# Redesigning a minibinder against the Staphylococcus aureus lipoprotein SAOUHSC_00052

The target sequence, from the uncharacterized lipoprotein SAOUHSC_00052: CGIGKEAEVKKSFEKTLSMYPIKNLEDLYDKEGYRDDQFDKNDKGTWIINSEMVIQPNNEDMVAKGMVLYMNRNTKTTNGYYYVDVTKDEDEGKPHDNEKRYPVKMVDNKIIPTKEIKDEKIKKEIENFKFFVQYGDFKNLKNYKDGDISYNPEVPSYSAKYQLTNDDYNVKQLRKRYDIPTSKAPKLLLKGSGNLKGSSVGYKDIEFTFVEKKEENIYFSDSLDYKKSGDV

The starting minibinder, 78 residues long: MKEVEAEVVSKKPNILDAKVVLDGKVYDVEIRDPHGSLYVFIEGLKNAIVKVDDKNKKVIIEKKGERVIIDVYRAKPK

This is the structural model for those sequences.
Amino acid sequence: CGIGKEAEVKKSFEKTLSMYPIKNLEDLYDKEGYRDDQFDKNDKGTWIINSEMVIQPNNEDMVAKGMVLYMNRNTKTTNGYYYVDVTKDEDEGKPHDNEKRYPVKMVDNKIIPTKEIKDEKIKKEIENFKFFVQYGDFKNLKNYKDGDISYNPEVPSYSAKYQLTNDDYNVKQLRKRYDIPTSKAPKLLLKGSGNLKGSSVGYKDIEFTFVEKKEENIYFSDSLDYKKSGDV
Amino acid sequence: MKEVEAEVVSKKPNILDAKVVLDGKVYDVEIRDPHGSLYVFIEGLKNAIVKVDDKNKKVIIEKKGERVIIDVYRAKPK
Repeated sequence: CGIGKEAEVKKSFEKTLSMYPIKNLEDLYDKEGYRDDQFDKNDKGTWIINSEMVIQPNNEDMVAKGMVLYMNRNTKTTNGYYYVDVTKDEDEGKPHDNEKRYPVKMVDNKIIPTKEIKDEKIKKEIENFKFFVQYGDFKNLKNYKDGDISYNPEVPSYSAKYQLTNDDYNVKQLRKRYDIPTSKAPKLLLKGSGNLKGSSVGYKDIEFTFVEKKEENIYFSDSLDYKKSGDV
Repeated sequence: MKEVEAEVVSKKPNILDAKVVLDGKVYDVEIRDPHGSLYVFIEGLKNAIVKVDDKNKKVIIEKKGERVIIDVYRAKPK
């Protein structure tokens, strides 16, 4: 990746990350993402947002918990699901065999299950759930120590890696909201896909990695994507 | 067209990592599926076609008459 390309990659991430925070999720109905010439003129598009915490200390079970919302700008309606995925380390490897999904909708910025949930713990987890886009803040992105920038034009895809400190605002927010079992400062990995030109809001993935040992999987992921509504 | 196999290195809830050999070179391929769409990350790949089949959860990579198909849904690490 050339020097000029690194600056373009950084700028692409800055365009997306400057949207954080969006405290009221329904504000996304009024935000325009990147529209290419494949959009129908009348399609305002659909935001897809996901936040997920994954915890696997050592070789124990991997537990992933998260939510995805599909926010249709044409209808100003939102559906999605909360999920819990438990993966056994030595088991037979069928994908998502242990995933449980709890369908949800959104009304007046509140996420509401659409089917009865008898498990009180799950009900509270949904009630209290916040997407990272609602509380993340990247106004200090320029202050992160320079990391590895990568760009692949054939896909296209790109990434940026940084080492954070535990004093970082976003790290403190994550440790406050999740029971993260490790104490060392995490790494931040930004990943993006799509054309750099005009891709201020293409697919972006934000990952905080809290791993201290080989064979641990302890990370938080947030993603933001904007697609044609017919593709969702 | 010559079909080659991917070596699945790891599989996490939304992340699959694999190694592929195309035109005699090893590439690290990462596929993310956070919400039903597949996104592919490969460093150093040149003169290749990368196709995503979201419906069937497959990534297809073609280079120099070789093709690899990664079936994200059925992939299992060694």

All structures and binding effects described here are predicted by computation, and none is measured.

The site is a surface of strands bordered by loops. Binder Phe41 lies against target Ser157, Lys191, Gly192 and Tyr203. Nearby, binder Glu30 pairs with target Lys191, and binder Arg32 with target Asp205 and Glu207. Elsewhere, binder Pro13 rests on target Met62 and Ala64. Each mutant is made from the current lead, initially the starting design.

1. Tyrosine in place of Glu30, with tryptophan in place of Phe41, is predicted to diminish binding. Trp41 keeps the old ring's contacts and adds a hydrogen bond to the backbone of target Gly192. On the neighbouring strand, however, Tyr30 cannot replace the salt bridge to target Lys191, and binder Arg32 loses its bridge to target Glu207. Either mutation could be responsible, and neither is kept.

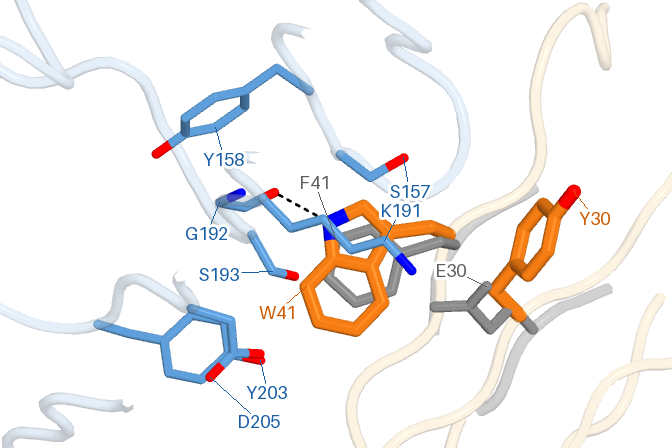
Tryptophan for Phe41 and tyrosine for Glu30 near target Lys191, Gly192 and Tyr203, with old side chains gray, new ones orange and target residues blue. The close-ups each come from a single predicted structure, whose polar contacts are dashed; the discussion ignores those that don't recur across predictions.

2. With asparagine in place of Glu30 and methionine in place of Tyr39, computed binding goes down. The salt bridge to target Lys191 becomes a hydrogen bond. Met39 still meets target Tyr203 from its strand, but lacks the hydroxyl that bonded to target Asp225. Both polar losses may contribute.

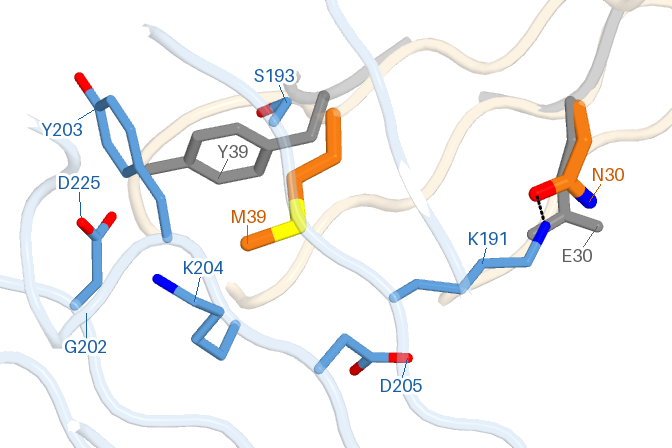
Methionine for Tyr39 and asparagine for Glu30, with target Lys191, Tyr203 and Asp225.

3. Aspartate in place of Val40, plus serine in place of Phe41, makes predicted binding far weaker. The binder cannot be placed reliably, so its new contacts are unknown. Removing an aromatic anchor and putting a charge on the same strand are both plausible causes.

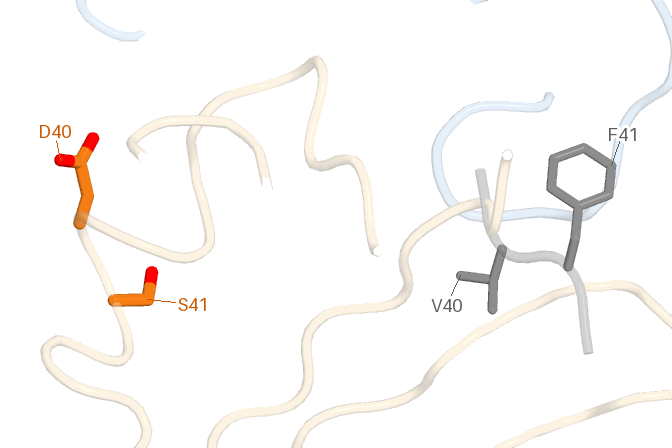
Serine for Phe41 and aspartate for Val40, with the old binder overlaid on the new pose.

4. The mutant with aspartate in place of Pro34 underperforms in silico. This strand position still touches target Tyr203 and gains a hydrogen bond to target Ser223, but its carboxylate sits near target Asp225. Repulsion probably outweighs the new bond.

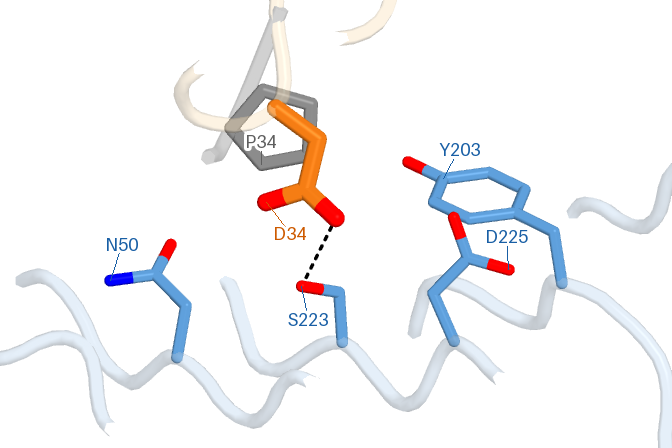
Aspartate for Pro34, with target Tyr203, Ser223 and Asp225.

5. Tyrosine in place of Pro34 and phenylalanine in place of His35 leave computed binding about the same. Tyr34 adds hydrogen bonds to target Asp205 and Ser221. In the adjoining loop, Phe35 keeps target Ile48 but trades target Asp225 and Tyr70 for Asn50 and Val68. Gains and losses may cancel, and the current lead stands.

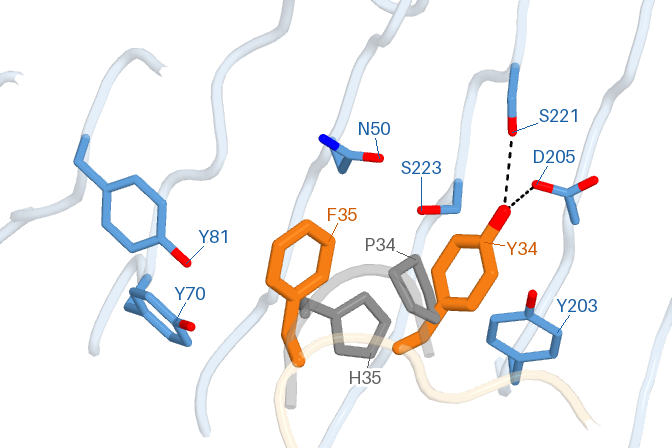
Phenylalanine for His35 and tyrosine for Pro34, with target Asn50, Tyr70, Tyr203 and Asp205.

6. Predicted binding holds steady with arginine in place of both Lys12 and Tyr73. On the first strand, Arg12 lies against target Asn217 and Tyr219 as lysine does, but without the hydrogen bond to Asn217. Loop residue Arg73 only grazes target Pro95, where the tyrosine rested. The mutant is set aside.

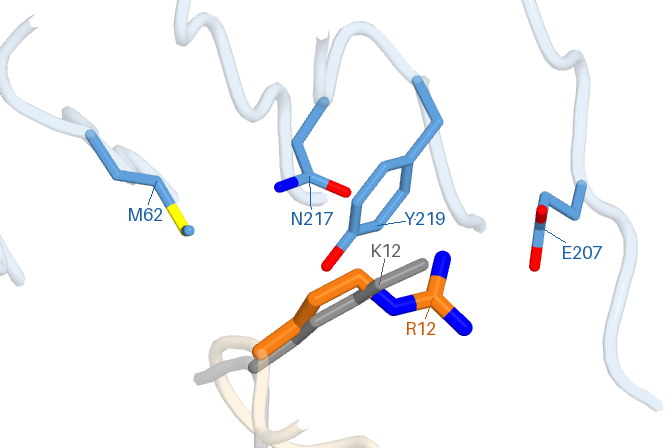
Arginine for Lys12, with target Asn217 and Tyr219.

7. Glutamate in place of Phe41 is predicted to diminish binding. The ring's packing against target Lys191, Gly192 and Tyr203 disappears, the binder shifts, and its Glu30 loses the salt bridge to Lys191. Despite that lysine, the patch appears to prefer an aromatic face to an acid here.

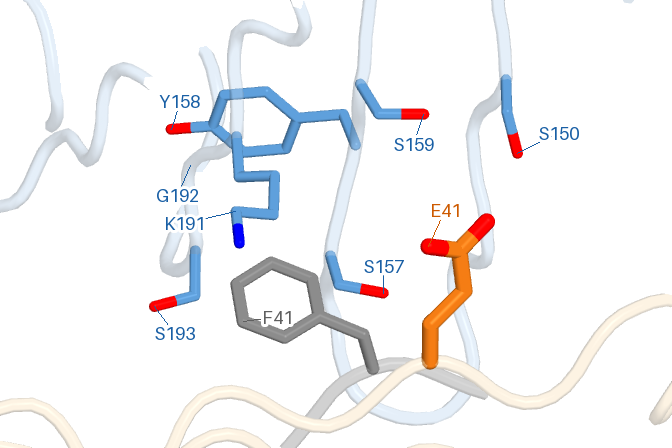
Glutamate for Phe41, with target Ser157, Lys191 and Gly192.

8. On its own, arginine in place of Lys12 leaves computed binding essentially unchanged. It gives up the hydrogen bond to target Asn217 and reaches target Met62. The two long, basic side chains seem interchangeable, and the starting design remains the current lead.

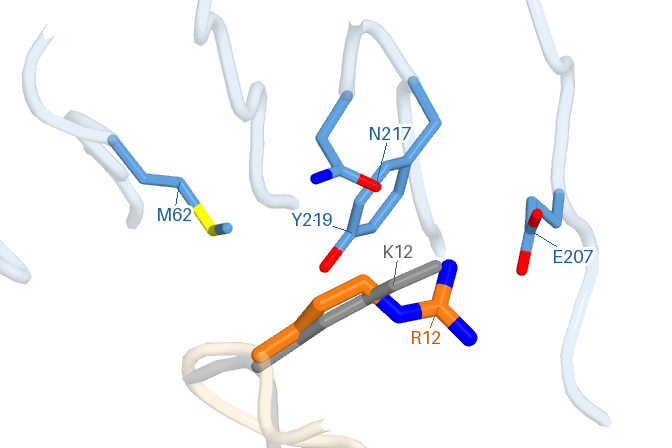
Arginine for Lys12, with target Met62, Asn217 and Tyr219.

9. Arginine in place of Pro13 is predicted to boost binding slightly. This loop residue keeps its contact with target Met62 and Ala64, while adding salt bridges to target Glu52, Asp85 and Glu99 and a hydrogen bond to target Tyr83. A positive charge suits this acidic cluster, though hydrogen bonds lost by binder Lys12 and Asn14 may limit the gain. This mutant becomes the current lead.

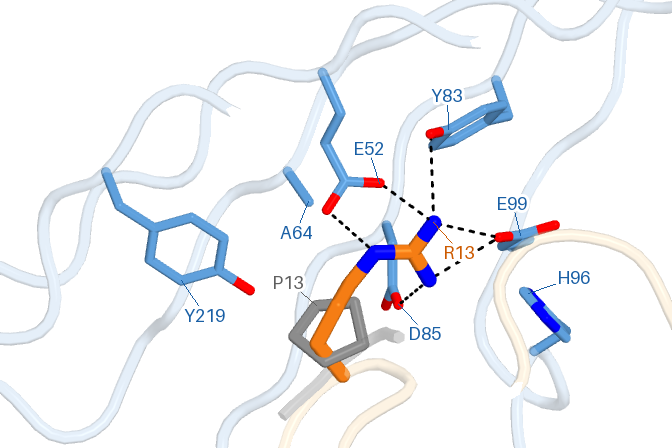
Arginine for Pro13, with target Glu52, Tyr83, Asp85 and Glu99.

10. With arginine in place of Lys12 and glutamate in place of Gly44, computed binding goes up. Position 12 moves from target Glu90 to Asn217. Glu44 rests on target loop residues Asn152 and Pro153, where glycine offered almost nothing, although it nears the like charge of target Glu154. The added packing may help, but Glu44 is not tested alone. Both mutations are carried forward.

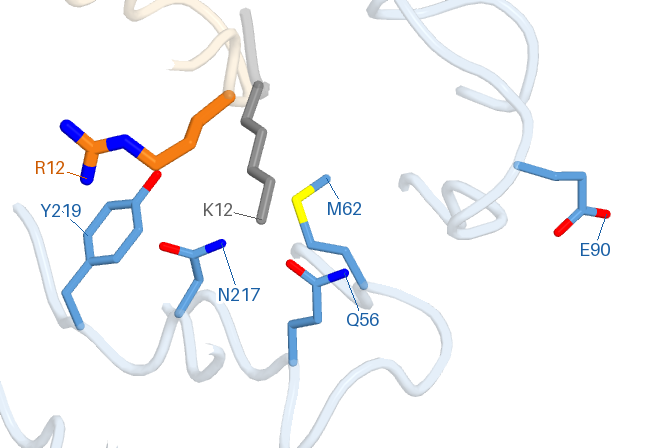
Arginine for Lys12, with target Glu90, Asn217 and Tyr219.

11. Lysine in place of Arg32, together with leucine in place of Glu44, underperforms in silico. Lys32 preserves the strand's salt bridges to target Asp205 and Glu207 but no longer lies against target Lys191. Leu44 makes only glancing contact with target Tyr151 and Asn152. Lost packing at either position could explain the drop.

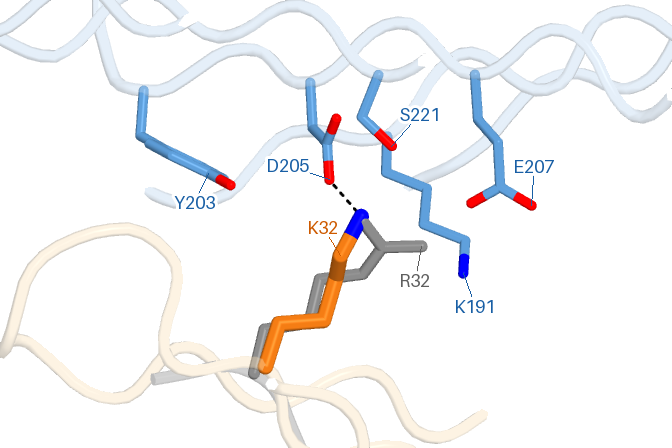
Lysine for Arg32, with target Lys191, Asp205 and Glu207.

12. Predicted binding is weaker with leucine in place of Arg13 and glutamine in place of Glu30. Leu13 fits against target Val54, Met62 and Ala64 but cannot pair with the acidic cluster, while Gln30 holds target Lys191 by a hydrogen bond instead of a salt bridge. Nonpolar contact apparently fails to repay the combined loss of charge pairing.

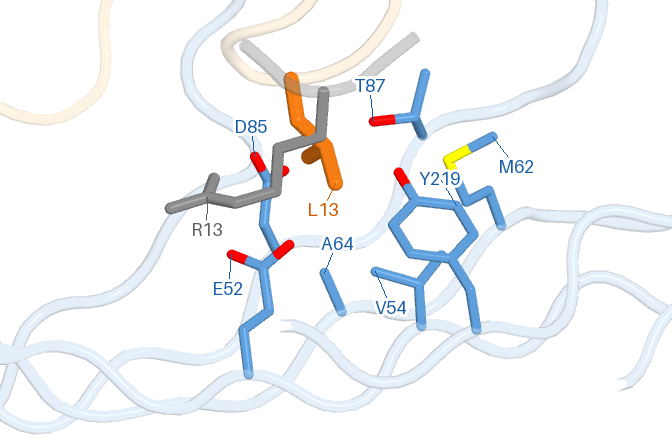
Leucine for Arg13, with target Glu52, Val54, Met62 and Asp85.

13. The mutant with serine in place of Pro34 and glycine in place of Ala48 outperforms the current lead in silico. Their own contacts do not explain why: Ser34 touches target Tyr203 as proline does, and loop position 48 still only brushes target Glu154. Binder His35 gains a hydrogen bond to target Asn50, so a subtle backbone adjustment is possible. Both mutations join the current lead.

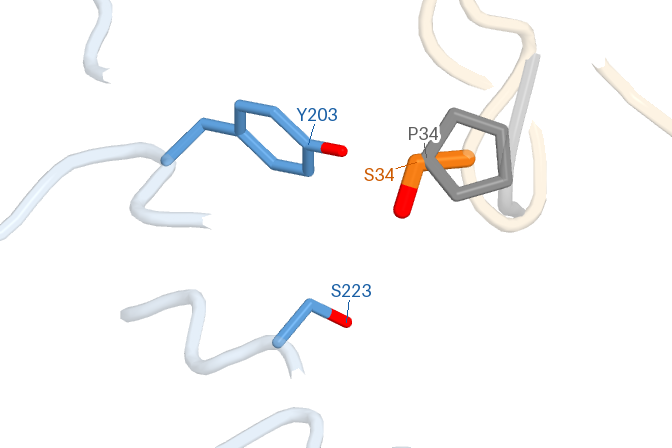
Serine for Pro34, with target Tyr203 and Ser223.

14. With leucine in place of Glu44 and arginine in place of Gly48, computed binding goes down sharply. Leu44 spreads over target Tyr151, Asn152 and Pro153, while Arg48 scarcely reaches target Glu154. Meanwhile, binder Glu43 and Leu45 lose their backbone hydrogen bonds to target Asn152 and Glu154, and binder His35 loses its bond to target Asn50. The loop's shape may matter more than added side-chain contact.

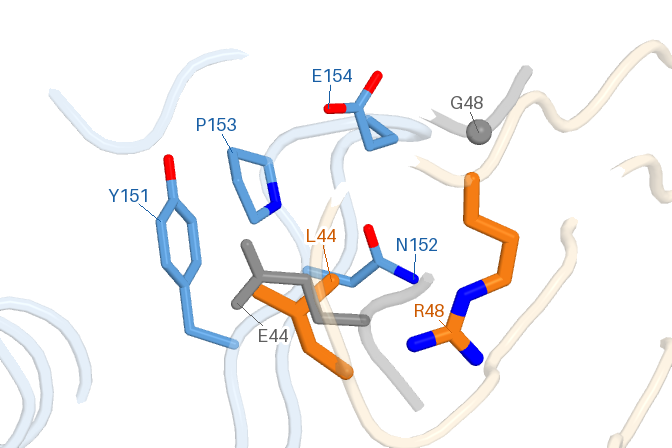
Leucine for Glu44 and arginine for Gly48, with target Tyr151, Asn152, Pro153 and Glu154.

15. Histidine in place of Arg13 and tryptophan in place of Glu30 make little difference to predicted binding. His13 replaces salt bridges with hydrogen bonds to target Glu52 and Asp85, and Trp30 leans on target Lys191 instead of pairing with its charge. Binder Arg12 also gains a salt bridge to target Glu212. These alternatives seem to compensate, and the current lead is retained.

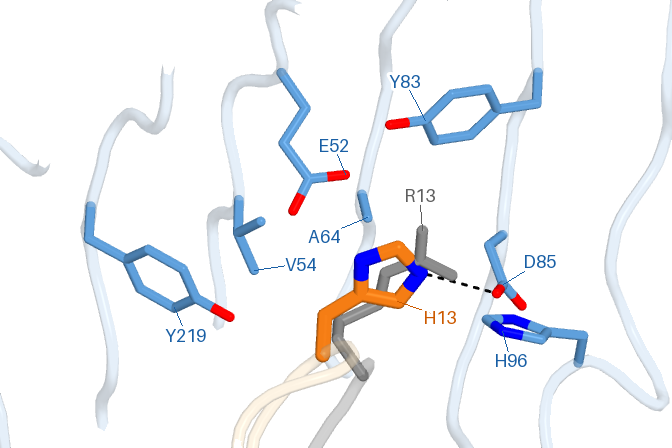
Histidine for Arg13, with target Glu52, Asp85 and His96.

The best design overall is mutant 13, carrying Arg12, Arg13, Ser34, Glu44 and Gly48. Its predicted binding is far stronger than that of the start, and its interface is modelled with confidence.

Its sequence: MKEVEAEVVSKRRNILDAKVVLDGKVYDVEIRDSHGSLYVFIEELKNGIVKVDDKNKKVIIEKKGERVIIDVYRAKPK

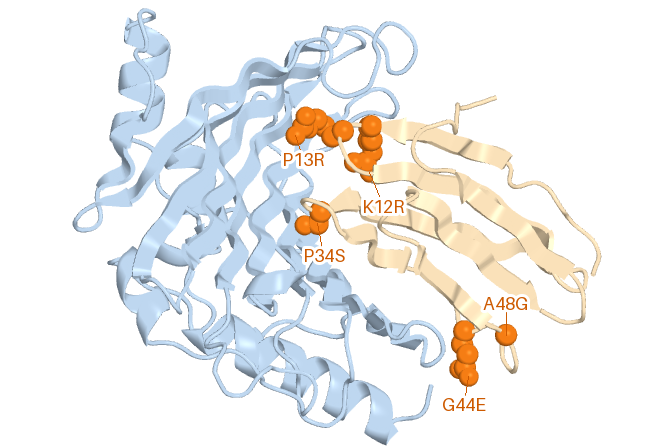
The final complex, with the target pale blue, the binder pale orange and side chains that differ from the start as orange spheres.

The predictions favor an aromatic core on the binder: Phe41 against target Lys191, Gly192 and Tyr203, with Tyr39 alongside, bonding to target Asp225. Binder Arg32 complements target Asp205 and Glu207, and binder Glu30 complements target Lys191, although that bridge appears replaceable in some settings. At binder position 13, they favor a hydrogen-bond donor, such as arginine, that reaches target Glu52 and Asp85. Position 12 accepts lysine or arginine.

The predictions also favor Glu44 with Arg12, and Ser34 with Gly48, each supported only as a pair, in a binder whose loop backbone bonds to target Asn152 and Glu154. They argue against acids at binder positions 34 and 41. Less certainly, because the evidence comes from paired mutations, they disfavor Asp40 with Ser41, leucine at position 13 or 44, and arginine at position 48.